# Replacements in a nanobody modelled against ribosomal protein bS20

A histidine, set on a helix among arginines and lysines, marked the site on the target, the bacterial small ribosomal subunit protein bS20. The binder was a 124-residue nanobody that met this basic surface mainly through its CDR3 loop. All complexes were computer models, and all binding outcomes were predictions drawn from them, not measurements.

Target sequence: MANHKSSLKRIRANEAKRLRNRYQHKTTRTMVKKLRATHDKVAASDLYKQVASALDKLAKKNIIHKNKAANQKSKLAKLVNKLAA

Starting nanobody sequence: QVQLVESGGGLVQAGGSLTLSCVASGRSISDYAMGWFRQAPGKEREFVAAIRSDGSSTNYADSVKGRFTISRDDAKNTVYLQMNSLKPEETAVYYCAAEWLEGFLREAEGYDYWGQGTQVTVSS

Backbone model:
Amino acid sequence: MANHKSSLKRIRANEAKRLRNRYQHKTTRTMVKKLRATHDKVAASDLYKQVASALDKLAKKNIIHKNKAANQKSKLAKLVNKLAA
Amino acid sequence: QVQLVESGGGLVQAGGSLTLSCVASGRSISDYAMGWFRQAPGKEREFVAAIRSDGSSTNYADSVKGRFTISRDDAKNTVYLQMNSLKPEETAVYYCAAEWLEGFLREAEGYDYWGQGTQVTVSS
């Protein structure tokens, strides 16, 4: 029979992880919205680096699918490359 | 930047069927998971169904499995909810939502864009 205290500790640890993952997910969504609203190519290129890293981290944590991260990085890079220099 | 407009709500007798539609504009839904949520008076908004951008990965609340079907038509920029065998407790405003990252499909907080909702009333 599982230890009741051990089960509660695992439940709390899983909840903490879920909250951190939600925060990281929300932060990434906010950065993407900011990137899409950025029209200065230099600023957009710098922000893209941060967004790409954030997408890769979400994929590594299995918060989003790896193919989603790769596909969206490519699309966002094209968006930035189209901005007037 | 994505606008979502639901339609197809109305009055239906218990055991009946309705098809809800959600038309998106501003951006293609092809990059988004699409979801349906509902909110009855005095209750919190609850998850109903979601479909990932790949079009084949679906997720349903236990209470609607086997009766509701979510589908998408990316060419029409539209997502649908087929609701069969409707019950009076399913009376609610139904909301369409879009989530770009597709990470938290069952949770309202994961969705980036929301429609205004469409009323579904199921009479006994």

Numbering is sequential along each chain, not by an antibody scheme. Each step altered the current lead, initially the starting nanobody, and was judged against it. All replacements were in the binder, in CDR3 unless noted.

## 1. Positions 103, 107 and 111

The first step combined G to D at position 103, E to V at position 107 and Y to D at position 111. G103 had grazed target H25, I63 and I64, E107 had formed a salt bridge with target R22, and Y111 had brushed target R29. The variant was dropped, with far weaker predicted binding. Its placement was uncertain, and no single replacement could be blamed.

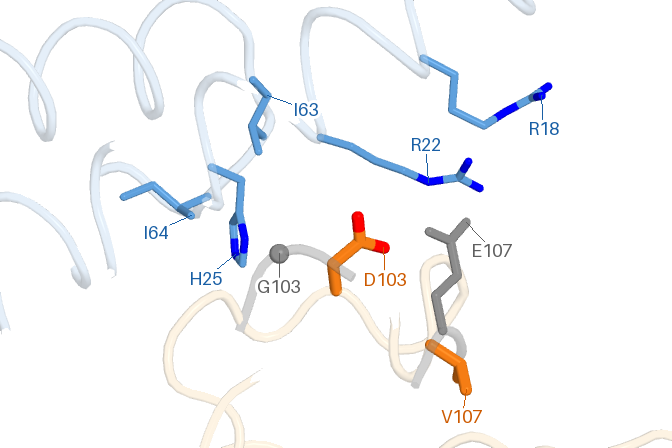
G to D at position 103 and E to V at position 107, overlaid on the earlier pose near target R22, H25 and I63, with old side chains gray, new ones orange and target residues blue. Dashes in these pictures mark polar contacts in a single prediction; the text goes by what most predictions agree on, which may be fewer bonds.

## 2. Position 31

The binder was altered by D to L at position 31, in CDR1. The aspartate had made a backbone hydrogen bond with target K68, and packing and a salt bridge with target K75. The modelled grip loosened greatly, leaving no reliable pose. Leucine could not pair with the lysine's charge, a likely cause.

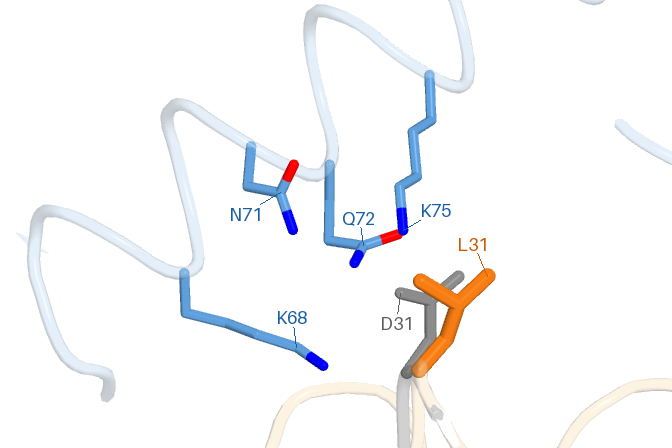
D to L at position 31, overlaid on the earlier pose near target K68 and K75.

## 3. Position 110

G to S at position 110 replaced a residue in slight contact with target H25 and R29. This binder was expected to bind about as avidly as the current lead, which was retained. S110 made a backbone hydrogen bond with R29, apparently to little benefit.

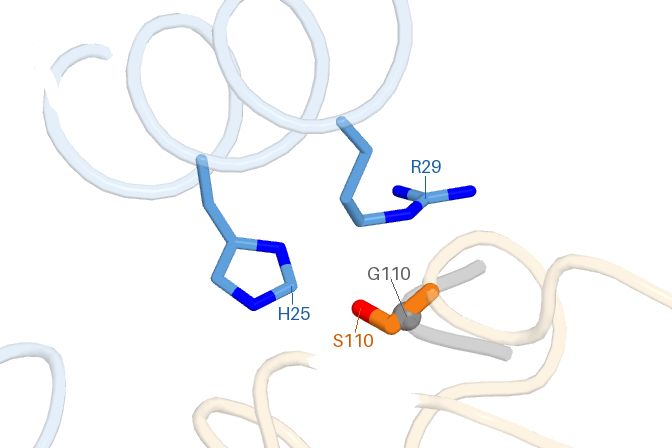
G to S at position 110, with target H25 and R29.

## 4. Positions 100, 102 and 103

This step made W to Q at position 100, E to Q at position 102 and G to H at position 103. W100 had packed against target V32, L55, Q72 and L76 and hydrogen-bonded with K68 and Q72. E102 had formed a salt bridge with target K68, while G103 lay near target I63. The set was predicted to weaken binding severely and was discarded. No dependable pose emerged; lost packing, lost charge or crowding could each have contributed.

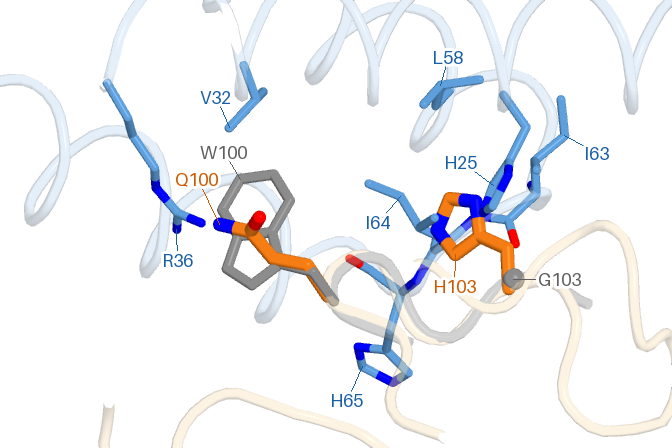
W to Q at position 100 and G to H at position 103, overlaid on the earlier pose near target H25, V32 and I63.

## 5. Positions 31, 104 and 107

D to Q at position 31 accompanied F to Y at position 104 and E to D at position 107. The acids had paired with target K75 and R22, respectively, and F104 had rested against target N21, R22, H25 and I63. Computed binding was worse than that of the current lead, which stood. The pose was too uncertain to show which change mattered.

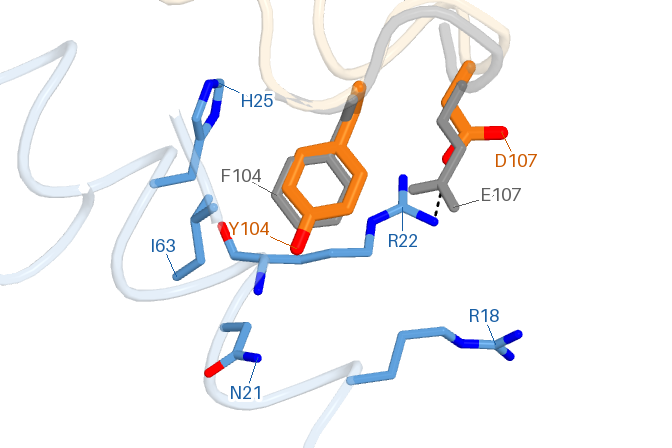
F to Y at position 104 and E to D at position 107, with target N21, R22, H25 and I63.

## 6. Position 31

D to T at position 31 put a small polar residue in place of the partner of target K75. The predicted effect was a reduction in binding, and the aspartate stayed. Although the variant could not be placed reliably, the result suggested that polarity was no substitute for charge.

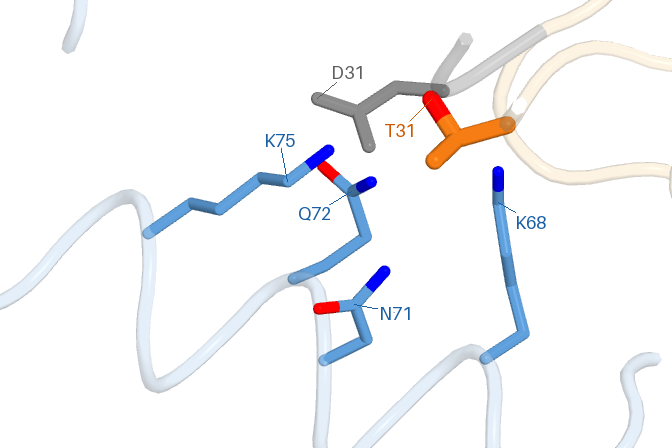
D to T at position 31, with target K68 and K75.

## 7. Position 99

E to D at position 99 shortened an acid that had hydrogen-bonded with target H25. The variant was predicted to bind better and became the current lead. D99 formed a salt bridge with target R29 instead. Binder W100 gained packing with target R36, and binder G103 and G110 gained backbone hydrogen bonds with H25 and R29, respectively. The shorter side chain may have seated the loop more closely.

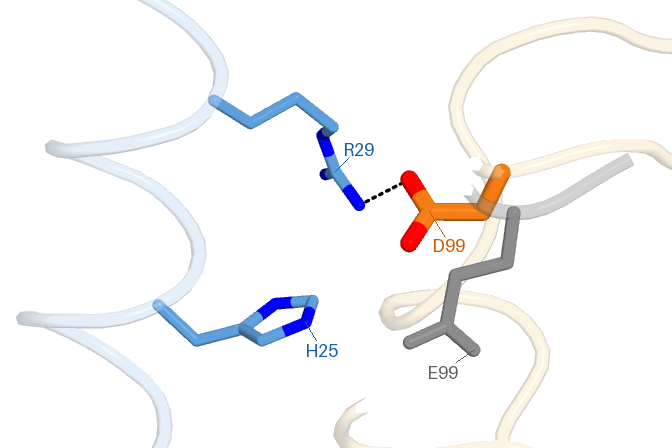
E to D at position 99, with target H25 and R29.

## 8. Positions 54, 100 and 110

The binder received D to S at position 54 (CDR2), W to L at position 100 and G to Y at position 110. D54 had no lasting contact, W100 lay against target V32, R36, Q72 and L76, and G110 made a backbone hydrogen bond with target R29. The modelled grip tightened greatly, and all three replacements were carried forward.

S54 remained uninvolved, and L100 kept only packing with Q72 and the backbone hydrogen bond with target K68. Y110 lay against target R22 and H25 and hydrogen-bonded to the R22 backbone. Binder D99 gained a hydrogen bond with H25, while binder L101, G103 and F104 lost contacts with target I64, H25 and N21, respectively. The tyrosine's contacts were a plausible source of the gain, but this step could not separate the replacements.

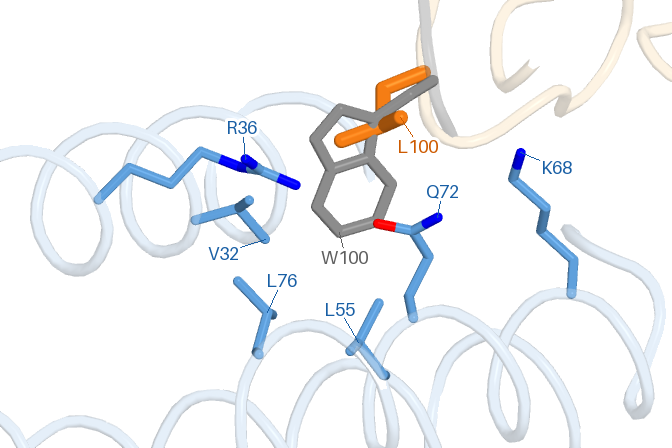
W to L at position 100, with target V32, R36, K68, Q72 and L76.

## 9. Position 101

L to W at position 101 enlarged a side chain packed against target H25, T28 and R29. The variant was expected to bind far less avidly than the current lead and was set aside. It had no trustworthy pose, perhaps because the space suited leucine's particular shape.

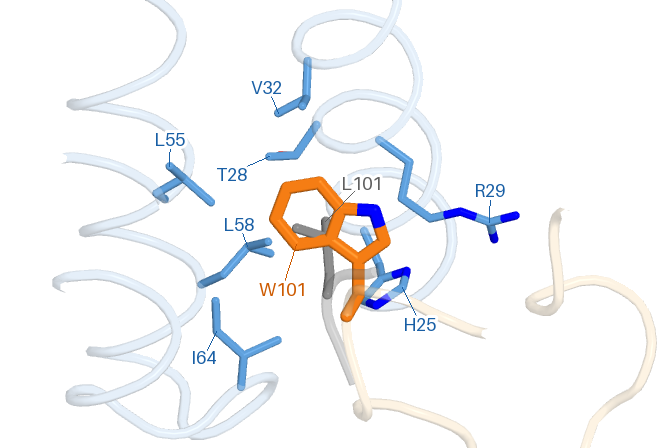
L to W at position 101, with target H25, T28 and R29.

## 10. Positions 52, 101 and 113

This step joined R to G at position 52 (CDR2), L to I at position 101 and Y to K at position 113. R52 had no stable contact, L101 lay against target H25, T28 and R29, and Y113 skimmed target K33. Modelling indicated much weaker binding, so the lead was unchanged. Without a reliable pose, altered branching at 101 and a new positive charge near K33 were only candidate causes.

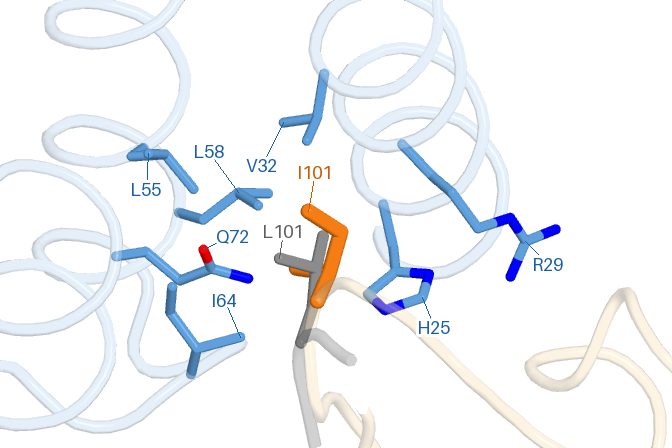
L to I at position 101, with target H25, R29 and I64.

## 11. Positions 27, 111 and 113

R to E at position 27 (CDR1) came with Y to E at position 111 and Y to F at position 113. R27 had sat near the like charge of target R36, and the tyrosines had grazed target R29 and K33. Predicted binding was far worse than that of the current lead, and none was kept.

Neither new glutamate formed a salt bridge, and F113 made no lasting contact. Binder D99 lost target H25 and R29, and binder E109 lost its packing with target R22, although binder G103 and F104 gained contacts. A shifted loop seemed likely.

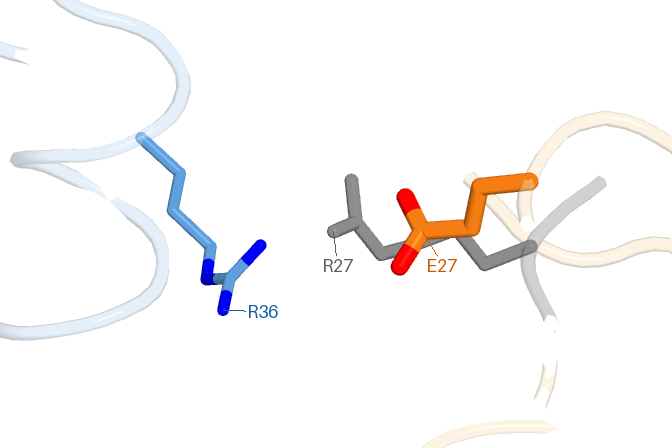
R to E at position 27, with target R36.

## 12. Positions 27, 31 and 52

The replacements were R to L at position 27, D to E at position 31 and R to S at position 52. R27 had neighbored target R36, D31 had paired with target K75, and R52 had no regular partner. The computed effect was a large reduction in binding, and the lead stood. No pose was dependable, so the longer acid at 31 could not be singled out.

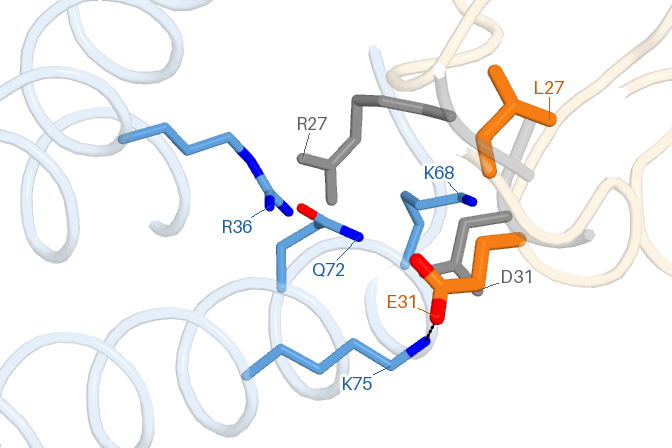
D to E at position 31 and R to L at position 27, with target R36, K68 and K75.

## 13. Position 112

D to L at position 112 replaced an acid that formed salt bridges with target R29 and K33. The variant was dropped, as it was predicted to bind far worse. Its placement was unresolved, but leucine probably left those positive charges uncompensated.

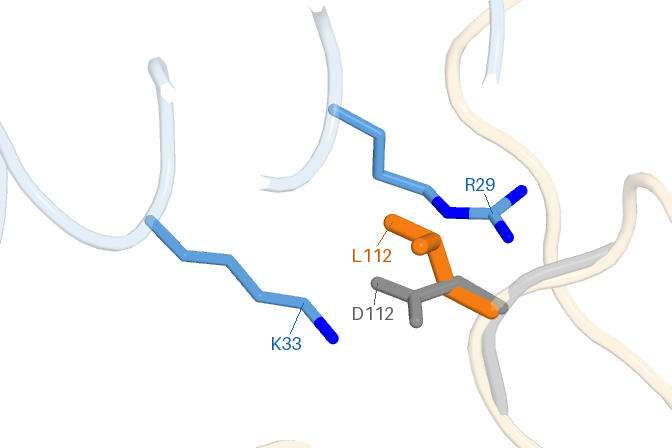
D to L at position 112, overlaid on the earlier pose near target R29 and K33.

## 14. Position 111

The binder was altered by Y to R at position 111, where the ring had only brushed target R29. Its predicted grip loosened sharply, and tyrosine was retained. R111 was equally marginal and binder F104 gained packing, but the D99 and E109 contacts vanished as in step 11. Since variants with either charge here fared poorly, the tyrosine may have supported the loop's shape.

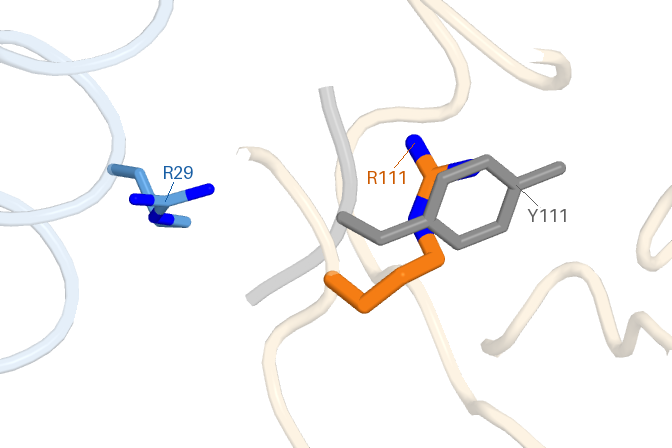
Y to R at position 111, with target R29.

## 15. Position 103

G to H at position 103 added a ring where glycine had skirted target H25, I63 and I64. This binder was expected to bind much less avidly than the current lead and was not kept. No reliable pose was found; a side chain may have crowded the target or strained the loop.

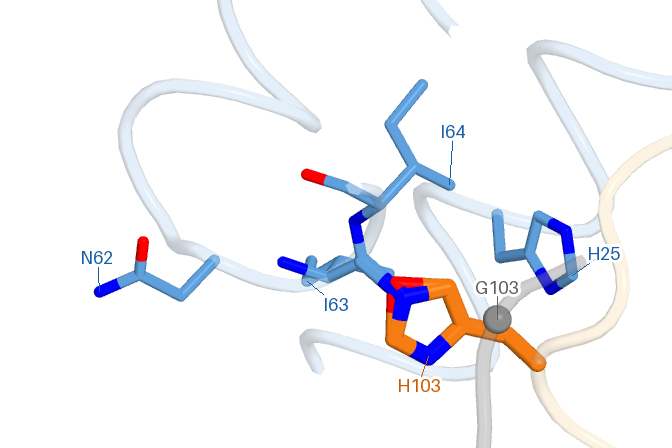
G to H at position 103, with target H25, I63 and I64.

## 16. Position 110

Y to F at position 110 removed the hydroxyl from a residue that packed against target R22 and H25 and hydrogen-bonded to the R22 backbone. The replacement was predicted to weaken binding greatly and was rejected. F110 kept the packing and reached target K26, but the hydrogen bond disappeared, along with the D99 and E109 contacts. The hydroxyl probably helped hold the loop in register.

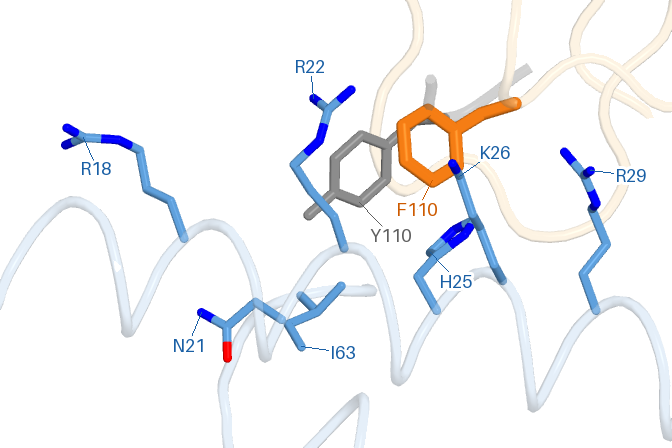
Y to F at position 110, with target R22, H25 and K26.

## 17. Position 110

Y to N at position 110 exchanged the ring beside target R22 and H25 for a small amide. Modelled binding was worse than that of the current lead, which remained. N110 made a backbone hydrogen bond with target R29, and the D99 and E109 contacts were again lost. Ring and hydroxyl seemed to work together, though the contacts did not explain why asparagine cost less than phenylalanine.

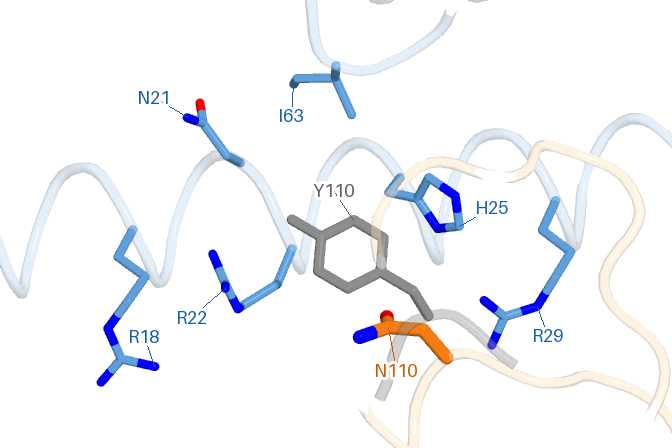
Y to N at position 110, with target R22, H25 and R29.

## 18. Position 107

E to G at position 107 removed the side chain paired with target R22. The predicted effect was a large reduction in binding, so glutamate stayed. The pose was uncertain, but loss of the salt bridge fitted the poor results of every variant that changed this residue.

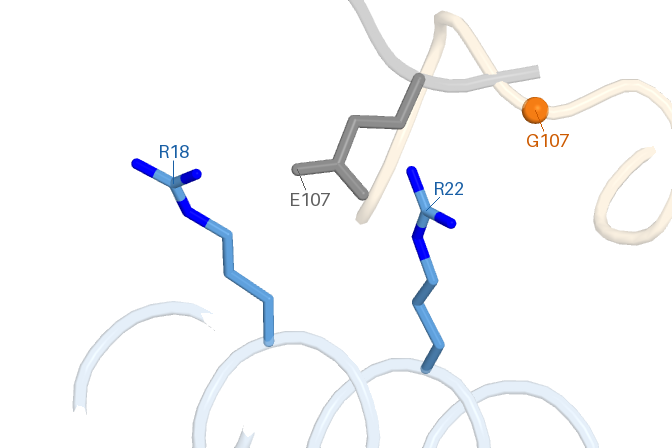
E to G at position 107, with target R18 and R22.

## 19. Position 103

G to L at position 103 placed a hydrophobic side chain by target H25, I63 and I64. The variant was dropped, with far poorer computed binding and no credible pose. As with histidine, the likely obstacle was limited room or a backbone shape that required glycine.

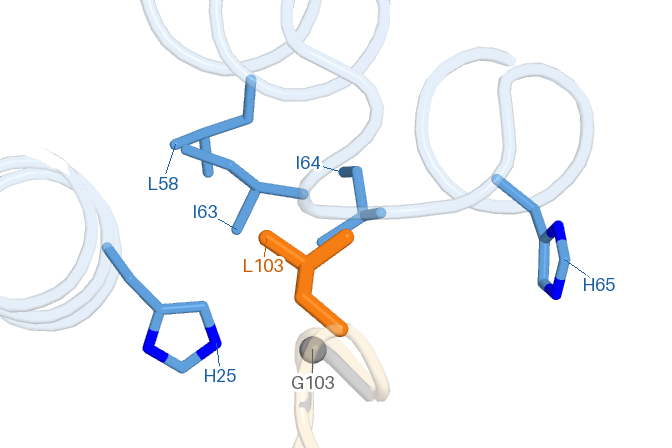
G to L at position 103, overlaid on the earlier pose near target H25, I63 and I64.

## The resulting design

The best design came from step 8 and carried S54, D99, L100 and Y110. Its interface was modelled with confidence, and it was predicted to bind far better than the starting nanobody.

Final sequence: QVQLVESGGGLVQAGGSLTLSCVASGRSISDYAMGWFRQAPGKEREFVAAIRSSGSSTNYADSVKGRFTISRDDAKNTVYLQMNSLKPEETAVYYCAADLLEGFLREAEYYDYWGQGTQVTVSS

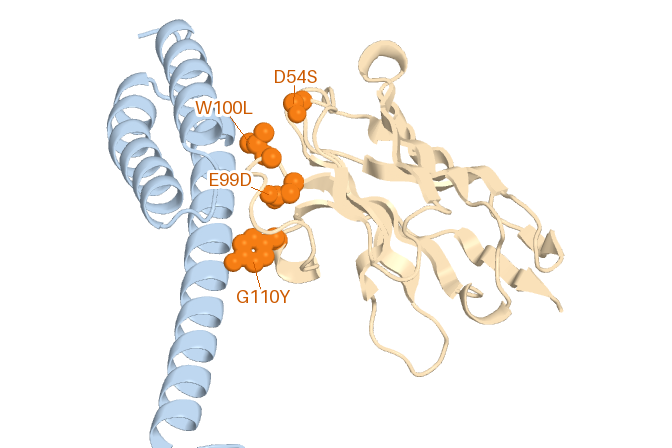
The final complex, with the target pale blue, the binder pale orange and side chains differing from the start as orange spheres.

## What the predictions favored

The predictions favored acids placed against this target's basic residues: binder D31 at K75, D99 at R29 and H25, E107 at R22, and D112 at R29 and K33. Binder E102 also paired with target K68, but was never tested alone. Reach mattered too, since aspartate outperformed glutamate at position 99.

Around target H25, the models favored tyrosine at binder position 110, with both ring and hydroxyl, leucine at 101, and glycine at 103. The tyrosine at 111 appeared important despite little direct contact. Leucine sufficed at 100, though its own contribution and that of S54 were not isolated.

The changes to avoid were neutralizing the paired acids, adding bulk at 101 or 103, and putting charge at 111. Extra acids did not automatically help, and variants that lost the contacts of binder D99 with target H25 and R29 were consistently predicted to bind worse.